Researcher: The target is bacterial 2-iminobutanoate/2-iminopropanoate deaminase: MREIRRTEISDEWAHSGIVEAGDYVFISYCMGNEGQSIENQIHGAFDVLSERLETVGLTLASVVKMDCLFKDIADLSYLGEIIKKRFGGNYPSRKAFETKFVREGIRFQVDAIAFRG

The starting antibody Fv is: VH: QVQLQQSGPRLVRPSQTLSLTCAISGDSISKFRDQWSWIRQSPSRGLEWLGRTSVKRTGGNDYAVSVKSRITVNPDTSRNQFTLQLNSVTPEDTALYYCARTKRPPFYYSKDTFDYWGQGTLVTVSS VL: QSALTQPASVSGSPGQSITISCTGTSSDIGDYAYFNWYQQHPDKAPKVLLYENSKRASGVSSRFSGSKSGNTASLTISGLQAEDQADYHCSSVTEDGYYVFGGGTKLTVL

The two are predicted to dock like this:
């Protein structure tokens, strides 16, 4: 059996920021620059995702799936150009949808599955 | 413990470039979560954030609108320090200059505070 | 011009409560911006008191409290003491990611 390794554990929210299971790495929701513009929040979320991936020796190029969550789905129009800049043609499989967040200043979150290759 | 140690000239003539250095100990300039800024203080304008450098992209603009045409903030990862260059100074740039760190927590909370500051460098711009 | 407006000075007597306001005066301060507060004694660098509108930094007395309503943040100091005499600065981050400070408030303890 393959071992499961959990890091960046939050007892307060009952989740792991990172779960490694065999060749796959599961990254819990990422967000950043809360209270700023949607463009800055998308970049901030990808910065957190990139930081977490680095702790396990991976990059954004390792992401195979991500869910992109928006406070207002109209903000989806900002996502494509930023993905092109950040992922450099290595586009993950993704879904985008609208949701309500626990904090008022959040306009974007992303979670992800990465593959070690 | 994090310490920020500033160095640089205290007197600069108008039209010249103001250059200051901030050396970091107890932390690394290349850490993703931290941002490194220059802030100045004068009696007439109070505290003014001038700009930042970050090894990782965080979005947004890196320099305050009031100075963006004249300022550069550069990291030096090999020396674990960062610099301020402010070109074409005038007497209105006379101020107490601070370097400062913004530490970001690991769990997605916005904590945009300057938690460690350098000792301050009073720079006088006069002819 | 600063995007954040504070009164230039406030005063109080020992044991009283005082409140310092900080109001966003620029369209760049979003409705959900977070406000931070710094205390600065003479000849010292500023020190963080409050972050995220109301959370106390480590070691900060519960006499310091904060709140936010719309684009106005408030710092309240209860049980005023002589050592509270200092400058108080609010700060925030604009929607475009600029850090901004208020003009500062000088607190005098009479």
């Amino acid at each position: 059996m393959r071992e499961i390794r959990r890091t960046e554990i939050s007892d307060e929210w009952a989740h792991s920021g990172i779960v490694e299971a065999g060749d796959y790495v599961f990254i819990s929701y990422c967000m950043g620059n809360e209270g700023q513009s949607i463009e800055n929040q998308i970049h901030g979320a990808f910065d957190v995702l990139s930081e977490r991936l680095e702790t396990v020796g991976l990059t954004l190029a390792s992401v195979v799936k991500m869910d992109c969550l928006f406070k207002d789905i109209a903000d989806l129009s900002y996502l494509g150009e930023i993905i092109k800049k950040r992922f450099g043609g290595n586009y993950p499989s993704r879904k985008a949808f609208e949701t309500k967040f626990v904090r008022e200043g959040i306009r974007f979150q992303v979670d992800a599955i990465a593959f070690r290759g | 413990q994090v310490q920020l140690q500033q160095s640089g000239p205290r007197l600069v003539r108008p039209s010249q470039t103001l250059s200051l250095t901030c050396a970091i100990s107890g932390d690394s300039i290349s850490k993703f979560r931290d941002q490194w800024s220059w802030i100045r203080q004068s009696p007439s304008r109070g505290l003014e954030w001038l700009g930042r450098t970050s090894v990782k992209r965080t979005g947004g603009n890196d320099y305050a609108v009031s100075v963006k045409s004249r300022i550069t903030v550069n990291p030096d990862t090999s020396r674990n320090q960062f610099t301020l260059q402010l070109n074409s100074v005038t007497p209105e740039d006379t101020a107490l200059y601070y370097c400062a760190r913004t530490k970001r927590p690991p769990f997605y909370y916005s904590k945009d505070t300057f938690d460690y500051w350098g000792q301050g460098t009073l720079v006088t711009v006069s002819s | 011009q600063s995007a954040l407006t504070q009164p230039a000075s406030v005063s109080g007597s020992p044991g009283q409560s005082i409140t310092i306001s900080c109001t966003g005066t620029s369209s760049d301060i979003g409705d959900y911006a977070y406000f931070n507060w710094y205390q600065q004694h003479p000849d010292k660098a500023p020190k963080v008191l409050l972050y995220e509108n109301s959370k106390r930094a480590s070691g900060v007395s519960s006499r310091f409290s904060g709140s936010k309503s719309g684009n106005t943040a408030s710092l309240t100091i209860s049980g005023l003491q002589a050592e509270d005499q200092a400058d108080y600065h609010c700060s925030s981050v604009t929607e475009d990611g600029y850090y901004v400070f208020g003009g500062g408030t000088k607190l005098t303890v009479l």

What does the site look like?

Modeller: The structures here are predicted, and every verdict on binding is computed from them rather than measured. Numbering runs sequentially along each chain, and residues without a heavy-chain or light-chain label are the target's.

The site is largely acidic. Heavy-chain Arg33 forms salt bridges with Glu8 and Glu51, and heavy-chain Lys56 with Glu54. The light chain covers the stretch from Glu34 to Asn40 and the loop from Arg103 to Gly105.

Researcher: The first step puts tryptophan in place of heavy-chain Phe32, which rests on Asp47 and Glu51 from CDR-H1, and asparagine in place of heavy-chain Asp112, which grazes Gln36 from CDR-H3. Is that bad news for binding?

Modeller: No, good news: predicted binding rises, and this becomes the reference, the design we build on and compare with. The tryptophan lies against Glu51 and the asparagine brushes Glu34. A broader ring may help, as may shedding negative charge near an acidic site, but their effects can't be separated.

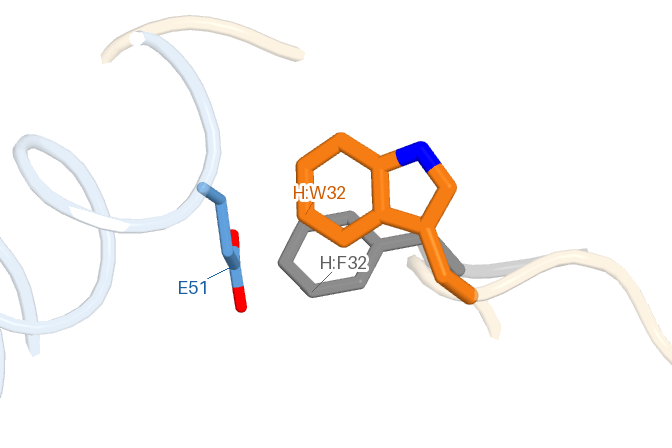
Tryptophan in place of heavy-chain Phe32 beside Glu51, with the old side chain gray, the new one orange and the target blue. In every panel, a dashed line is a polar contact in that particular model; the description keeps to bonds found in a majority of the models.

Researcher: In CDR-L3, light-chain Glu95 leans on Ser37 and makes backbone hydrogen bonds with Ser37 and Asn40. With serine in its place, which binds more tightly, variant or reference?

Modeller: The reference is predicted to. Serine keeps only the backbone bond with Ser37, so the longer side chain probably helps seat the loop.

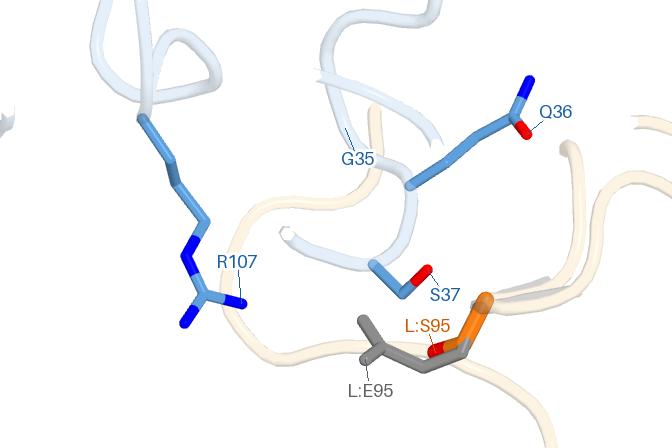
Serine in place of light-chain Glu95, near Gln36 and Ser37.

Researcher: Take tyrosine in place of heavy-chain Arg104, which grazes Asn33; lysine in place of light-chain Val93, which sits against Gln36; and glycine in place of light-chain Asp96, which skims Gln36 and Asn40. Does that favour binding or disfavour it?

Modeller: It strongly disfavours predicted binding. No reliable pose emerges, so contacts can't identify the cause.

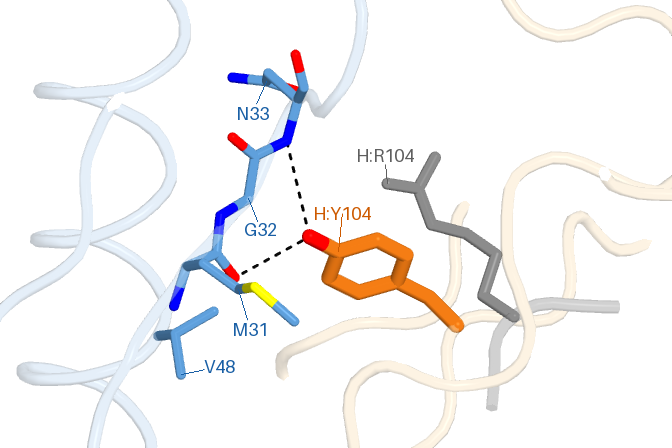
Tyrosine in place of heavy-chain Arg104, with Met31, Asn33 and Val48.

Researcher: In CDR-L1, light-chain Tyr34 packs against and hydrogen-bonds to Glu34 and Gly105. Is histidine there bad news, alongside serine in place of heavy-chain Tyr108, which meets Arg103 from CDR-H3?

Modeller: No, the prediction is neutral, and the reference stays. Histidine only brushes Glu34 and Arg103, and serine has no lasting contact. The pose shifts, bringing heavy-chain Trp32 onto Ser50 and Glu54, which may offset the losses.

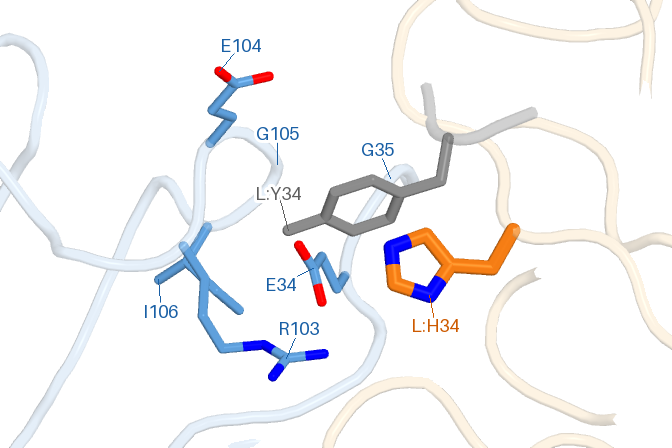
Histidine in place of light-chain Tyr34, with Glu34, Arg103 and Gly105.

Researcher: Now glutamate in place of that light-chain Tyr34, aspartate in place of heavy-chain Ser110, which touches Glu34, and alanine in place of heavy-chain Gly59, whose backbone bonds to Asn40 from CDR-H2. Which binds more tightly?

Modeller: The reference, as modelled. Alanine meets Asn40 and His43, and glutamate holds on to Gly105, but aspartate loses Glu34. The glutamate also sits close to Glu34, so repulsion between acids is a plausible cause.

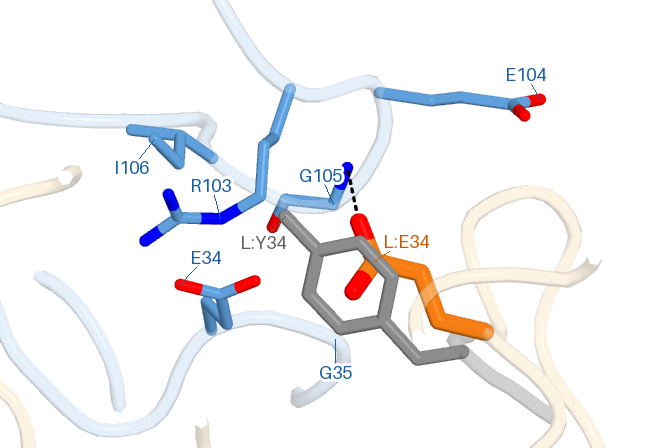
Glutamate in place of light-chain Tyr34, near the target's Glu34 and Gly105.

Researcher: Heavy-chain Thr58, in CDR-H2, rests on His43. Does proline in its place favour binding or disfavour it?

Modeller: Neither, the prediction suggests. Proline makes no steady contact and the pose moves. Heavy-chain Trp32 gains Asp47, Ser50 and Glu54 while heavy-chain Arg33 loses its bridge to Glu8, perhaps an even trade.

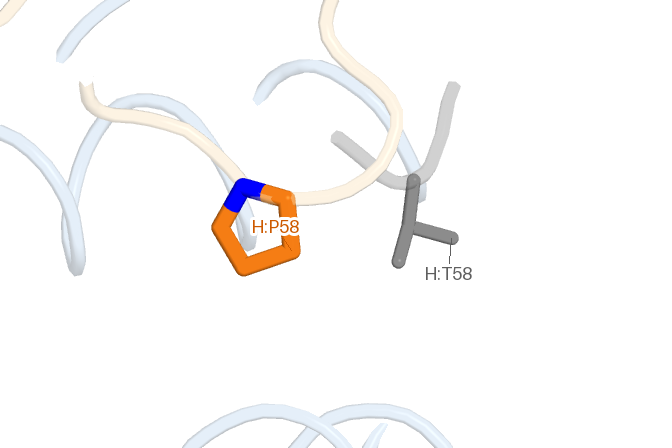
Proline in place of heavy-chain Thr58, with no target residue close enough to draw.

Researcher: Is tryptophan in place of light-chain Tyr34, against Glu34 and Gly105, bad news?

Modeller: Yes, predicted binding suffers badly, and no dependable pose is found. The bulkier ring may not fit there, and it lacks tyrosine's hydroxyl.

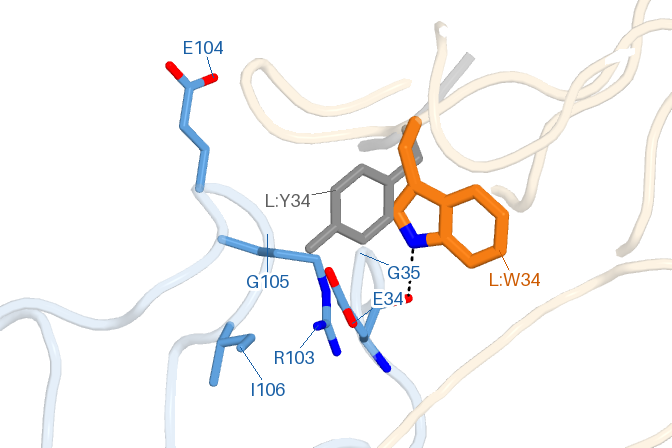
Tryptophan in place of light-chain Tyr34, with Glu34 and Gly105.

Researcher: Compare threonine in place of light-chain Asp96, at the fringe of Gln36 and Asn40, with the reference. Which binds more tightly?

Modeller: Neither; they look equivalent in the prediction. Threonine skims the same residues, so this side chain probably contributes little.

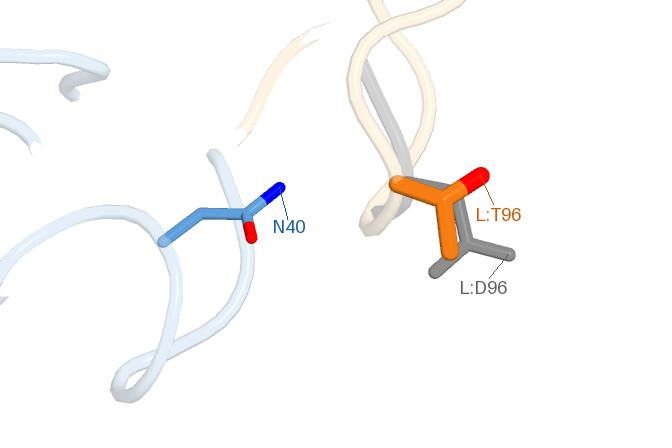
Threonine in place of light-chain Asp96, near Asn40.

Researcher: What about methionine in place of heavy-chain Thr58, on His43, with tryptophan in place of heavy-chain Tyr108, on Arg103? Favourable or unfavourable?

Modeller: Neither, as computed, so the reference stands. Methionine reaches Lys85 and Arg86, and tryptophan settles against Trp13, Tyr29 and Met31. Losses elsewhere, including the Glu8 salt bridge, may cancel the added packing.

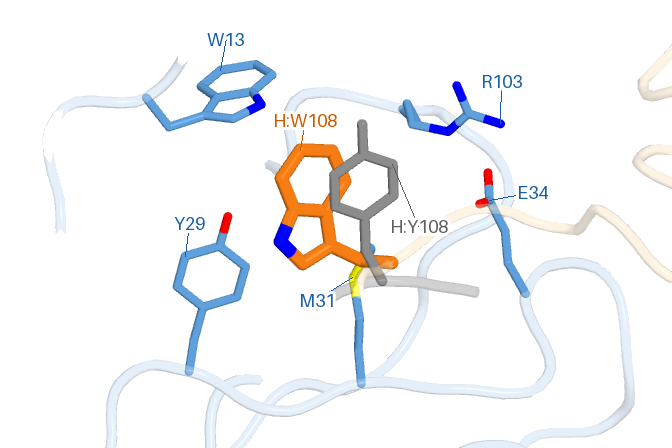
Tryptophan in place of heavy-chain Tyr108, with Trp13, Tyr29 and Met31.

Researcher: This step puts glutamine in place of heavy-chain Gly59, by Asn40; arginine in place of light-chain Tyr32, which lies on Lys71 and Arg107 from CDR-L1; and histidine in place of light-chain Glu95, by Ser37 and Asn40. Bad news?

Modeller: Yes, expected binding falls sharply. Glutamine bonds to Asn40 and touches His43, but arginine brings positive charge near Lys71, and histidine keeps only the Ser37 backbone bond. Either light-chain swap could be responsible.

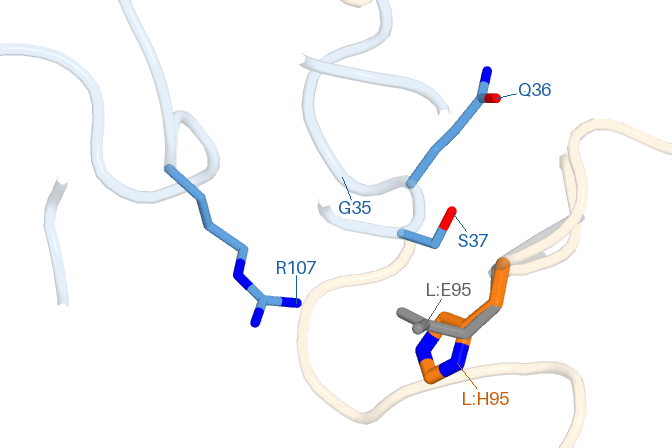
Histidine in place of light-chain Glu95, near Gln36 and Ser37.

Researcher: At those same positions, take proline in place of heavy-chain Gly59, phenylalanine in place of light-chain Tyr32 and serine in place of light-chain Glu95. Does the variant or the reference bind more tightly?

Modeller: They are predicted to be about level, so nothing carries forward. Proline and serine both lose Asn40, while phenylalanine lies on Glu104 and Gly105. Since that serine alone is harmful, the other swaps may be compensating.

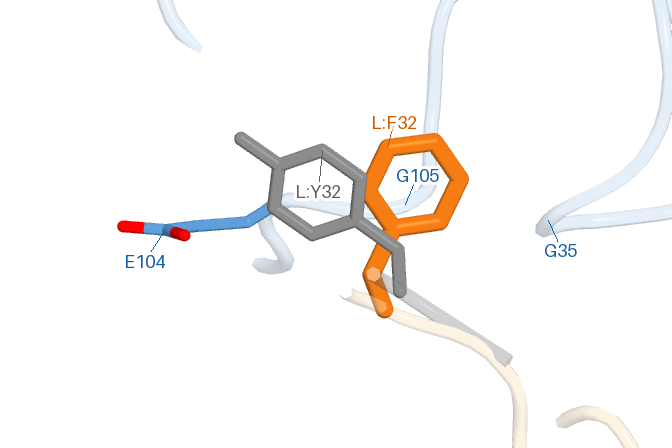
Phenylalanine in place of light-chain Tyr32, beside Glu104 and Gly105.

Researcher: Does isoleucine in place of heavy-chain Gly59, with its backbone bond to Asn40, favour binding or disfavour it?

Modeller: It favours predicted binding, and the variant becomes the reference. Isoleucine packs against Asn40 and His43, heavy-chain Thr58 gains a hydrogen bond to Arg86, and light-chain Asp96 gains a backbone bond with Asn40. The side chain probably fills space that glycine leaves empty.

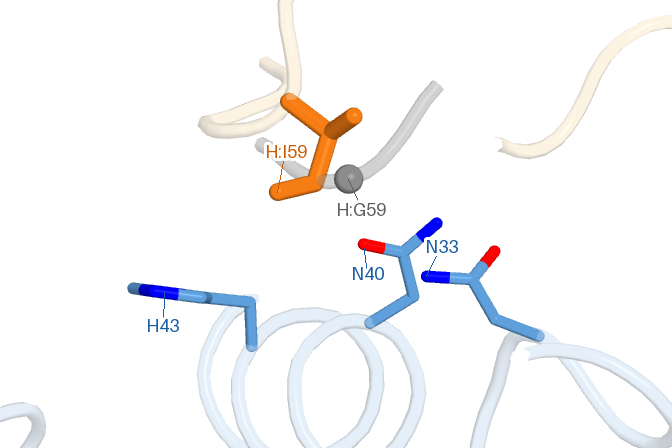
Isoleucine in place of heavy-chain Gly59, beside Asn40 and His43.

Researcher: Next is valine in place of light-chain Ala33, which grazes Gly35, with serine in place of light-chain Glu95, still on Ser37 and Asn40. Is that bad news?

Modeller: Yes, modelled binding is far weaker. Valine presses on Gly35 and Glu104, but serine again keeps only the Ser37 backbone bond, and light-chain Tyr32 leaves Lys71 and Arg107. Valine may disturb CDR-L1, adding to the serine's cost.

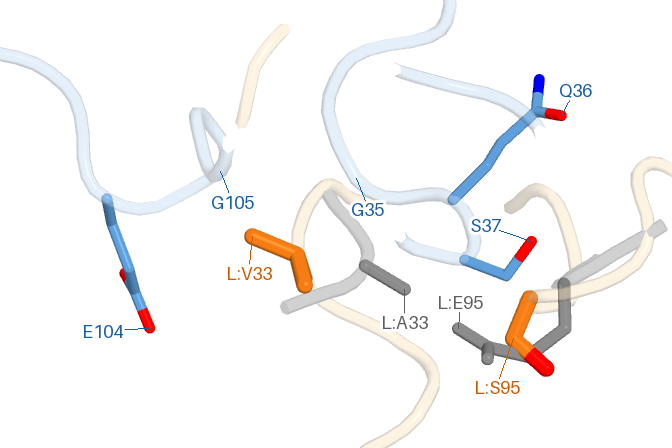
Valine in place of light-chain Ala33 and serine in place of light-chain Glu95, with Gly35, Ser37 and Glu104.

Researcher: Heavy-chain Thr58 now touches His43 and hydrogen-bonds to Asp47 and Arg86. Put tyrosine there, and serine in place of heavy-chain Asp34, which has no steady contact. Which design binds more tightly?

Modeller: Neither, by prediction, so the reference holds. Serine stays out of contact, and tyrosine lies on His43 and Arg86 without threonine's hydrogen bonds. Ring packing may roughly make up for them.

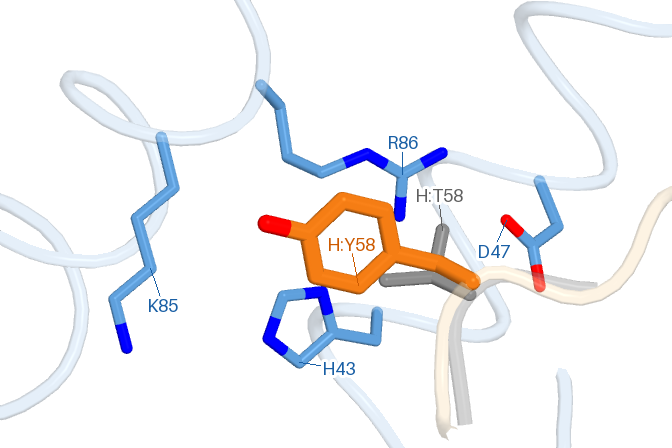
Tyrosine in place of heavy-chain Thr58, with His43, Asp47 and Arg86.

Researcher: Consider proline in place of heavy-chain Ile59, on Asn40 and His43; serine in place of heavy-chain Tyr108, now just brushing Met31 and Arg103; and phenylalanine in place of light-chain Tyr32, on Lys71 and Arg107. Favourable or unfavourable?

Modeller: Favourable in the prediction, and all three enter the reference. Neither proline nor serine holds a contact, but phenylalanine moves onto Glu104 and Gly105, and heavy-chain Trp32 gains Ser50 and a hydrogen bond to Glu54. The Fv may sit better overall, though no single swap can take the credit.

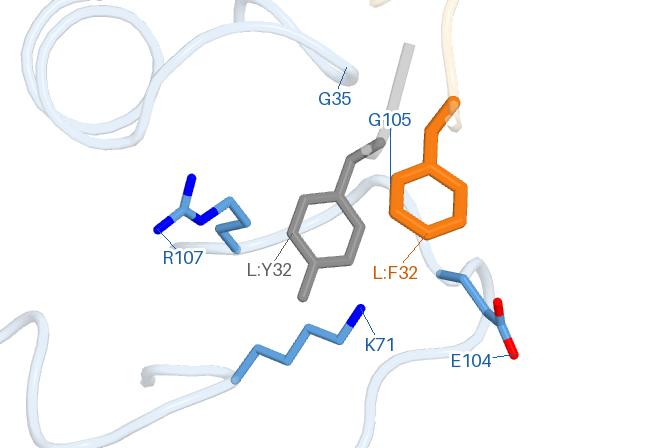
Phenylalanine in place of light-chain Tyr32, with Lys71, Glu104, Gly105 and Arg107.

Researcher: Now tyrosine in place of heavy-chain Thr58, which retains His43 and a backbone bond with Asp47, plus histidine in place of heavy-chain Lys103, a CDR-H3 residue without steady contact. Bad news?

Modeller: No, predicted binding improves, and both are kept. Tyrosine preserves those contacts and adds packing and a hydrogen bond with Lys85, while histidine stays off the target. Reaching Lys85 may explain the gain, but the earlier step with this tyrosine is neutral, so the neighbouring proline or the histidine may matter.

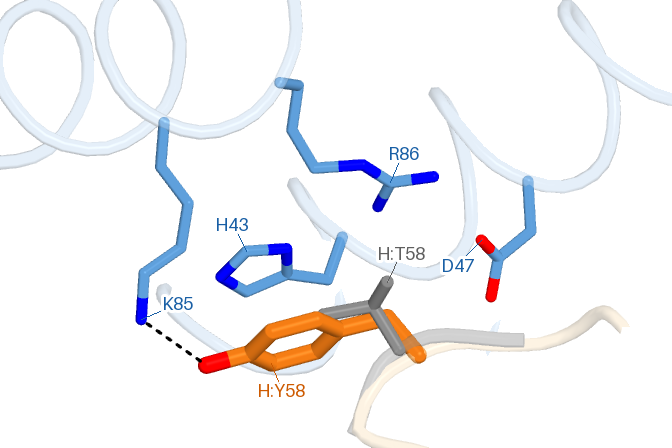
Tyrosine in place of heavy-chain Thr58, with His43, Asp47 and Lys85.

Researcher: Which design is best overall?

Modeller: That one, with a confidently modelled interface and far better predicted binding than the start: VH: QVQLQQSGPRLVRPSQTLSLTCAISGDSISKWRDQWSWIRQSPSRGLEWLGRTSVKRYPGNDYAVSVKSRITVNPDTSRNQFTLQLNSVTPEDTALYYCARTHRPPFSYSKNTFDYWGQGTLVTVSS VL: QSALTQPASVSGSPGQSITISCTGTSSDIGDFAYFNWYQQHPDKAPKVLLYENSKRASGVSSRFSGSKSGNTASLTISGLQAEDQADYHCSSVTEDGYYVFGGGTKLTVL

It carries heavy-chain Trp32, Tyr58, Pro59, His103, Ser108 and Asn112, plus light-chain Phe32.

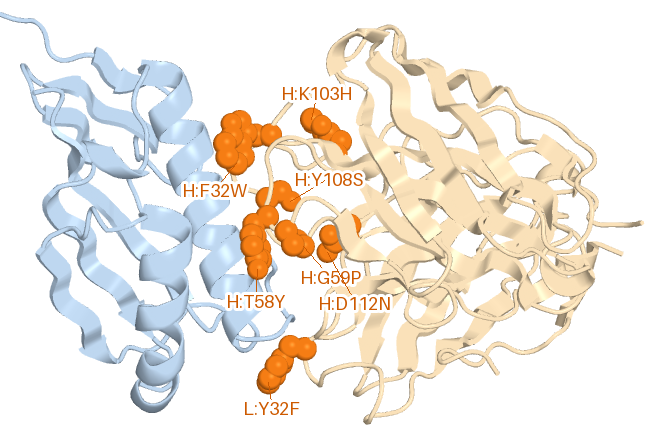
The final complex, with the target pale blue, the binder pale orange and side chains that differ from the start as orange spheres.

Researcher: So what does this target want from a binder?

Modeller: The predictions favour positive charge facing Glu8, Glu51 and Glu54, supplied by heavy-chain Arg33, Lys56 and Arg104. They also favour aromatic packing: heavy-chain Trp32 along the helix from Asp47 to Glu54, heavy-chain Tyr58 against His43 and Lys85, and light-chain Phe32 on Glu104 and Gly105, though each arrives with other swaps. Heavy-chain Phe107 covers Glu8 to Ser10, and heavy-chain Tyr109 pairs its backbone with Asn33 and Glu34; neither is varied.

Light-chain Tyr34 is worth keeping against Glu34, as is light-chain Glu95 by Ser37 and Asn40. Heavy-chain positions 58, 59 and 108 are more permissive, with position 59 taking isoleucine or, in combination, proline.

The predictions argue against tryptophan at light-chain position 34 and serine at light-chain position 95. Less certainly, they disfavour acids beside Glu34 and positive charge beside Lys71. Extra contacts at one position may not improve predicted binding if others are lost elsewhere.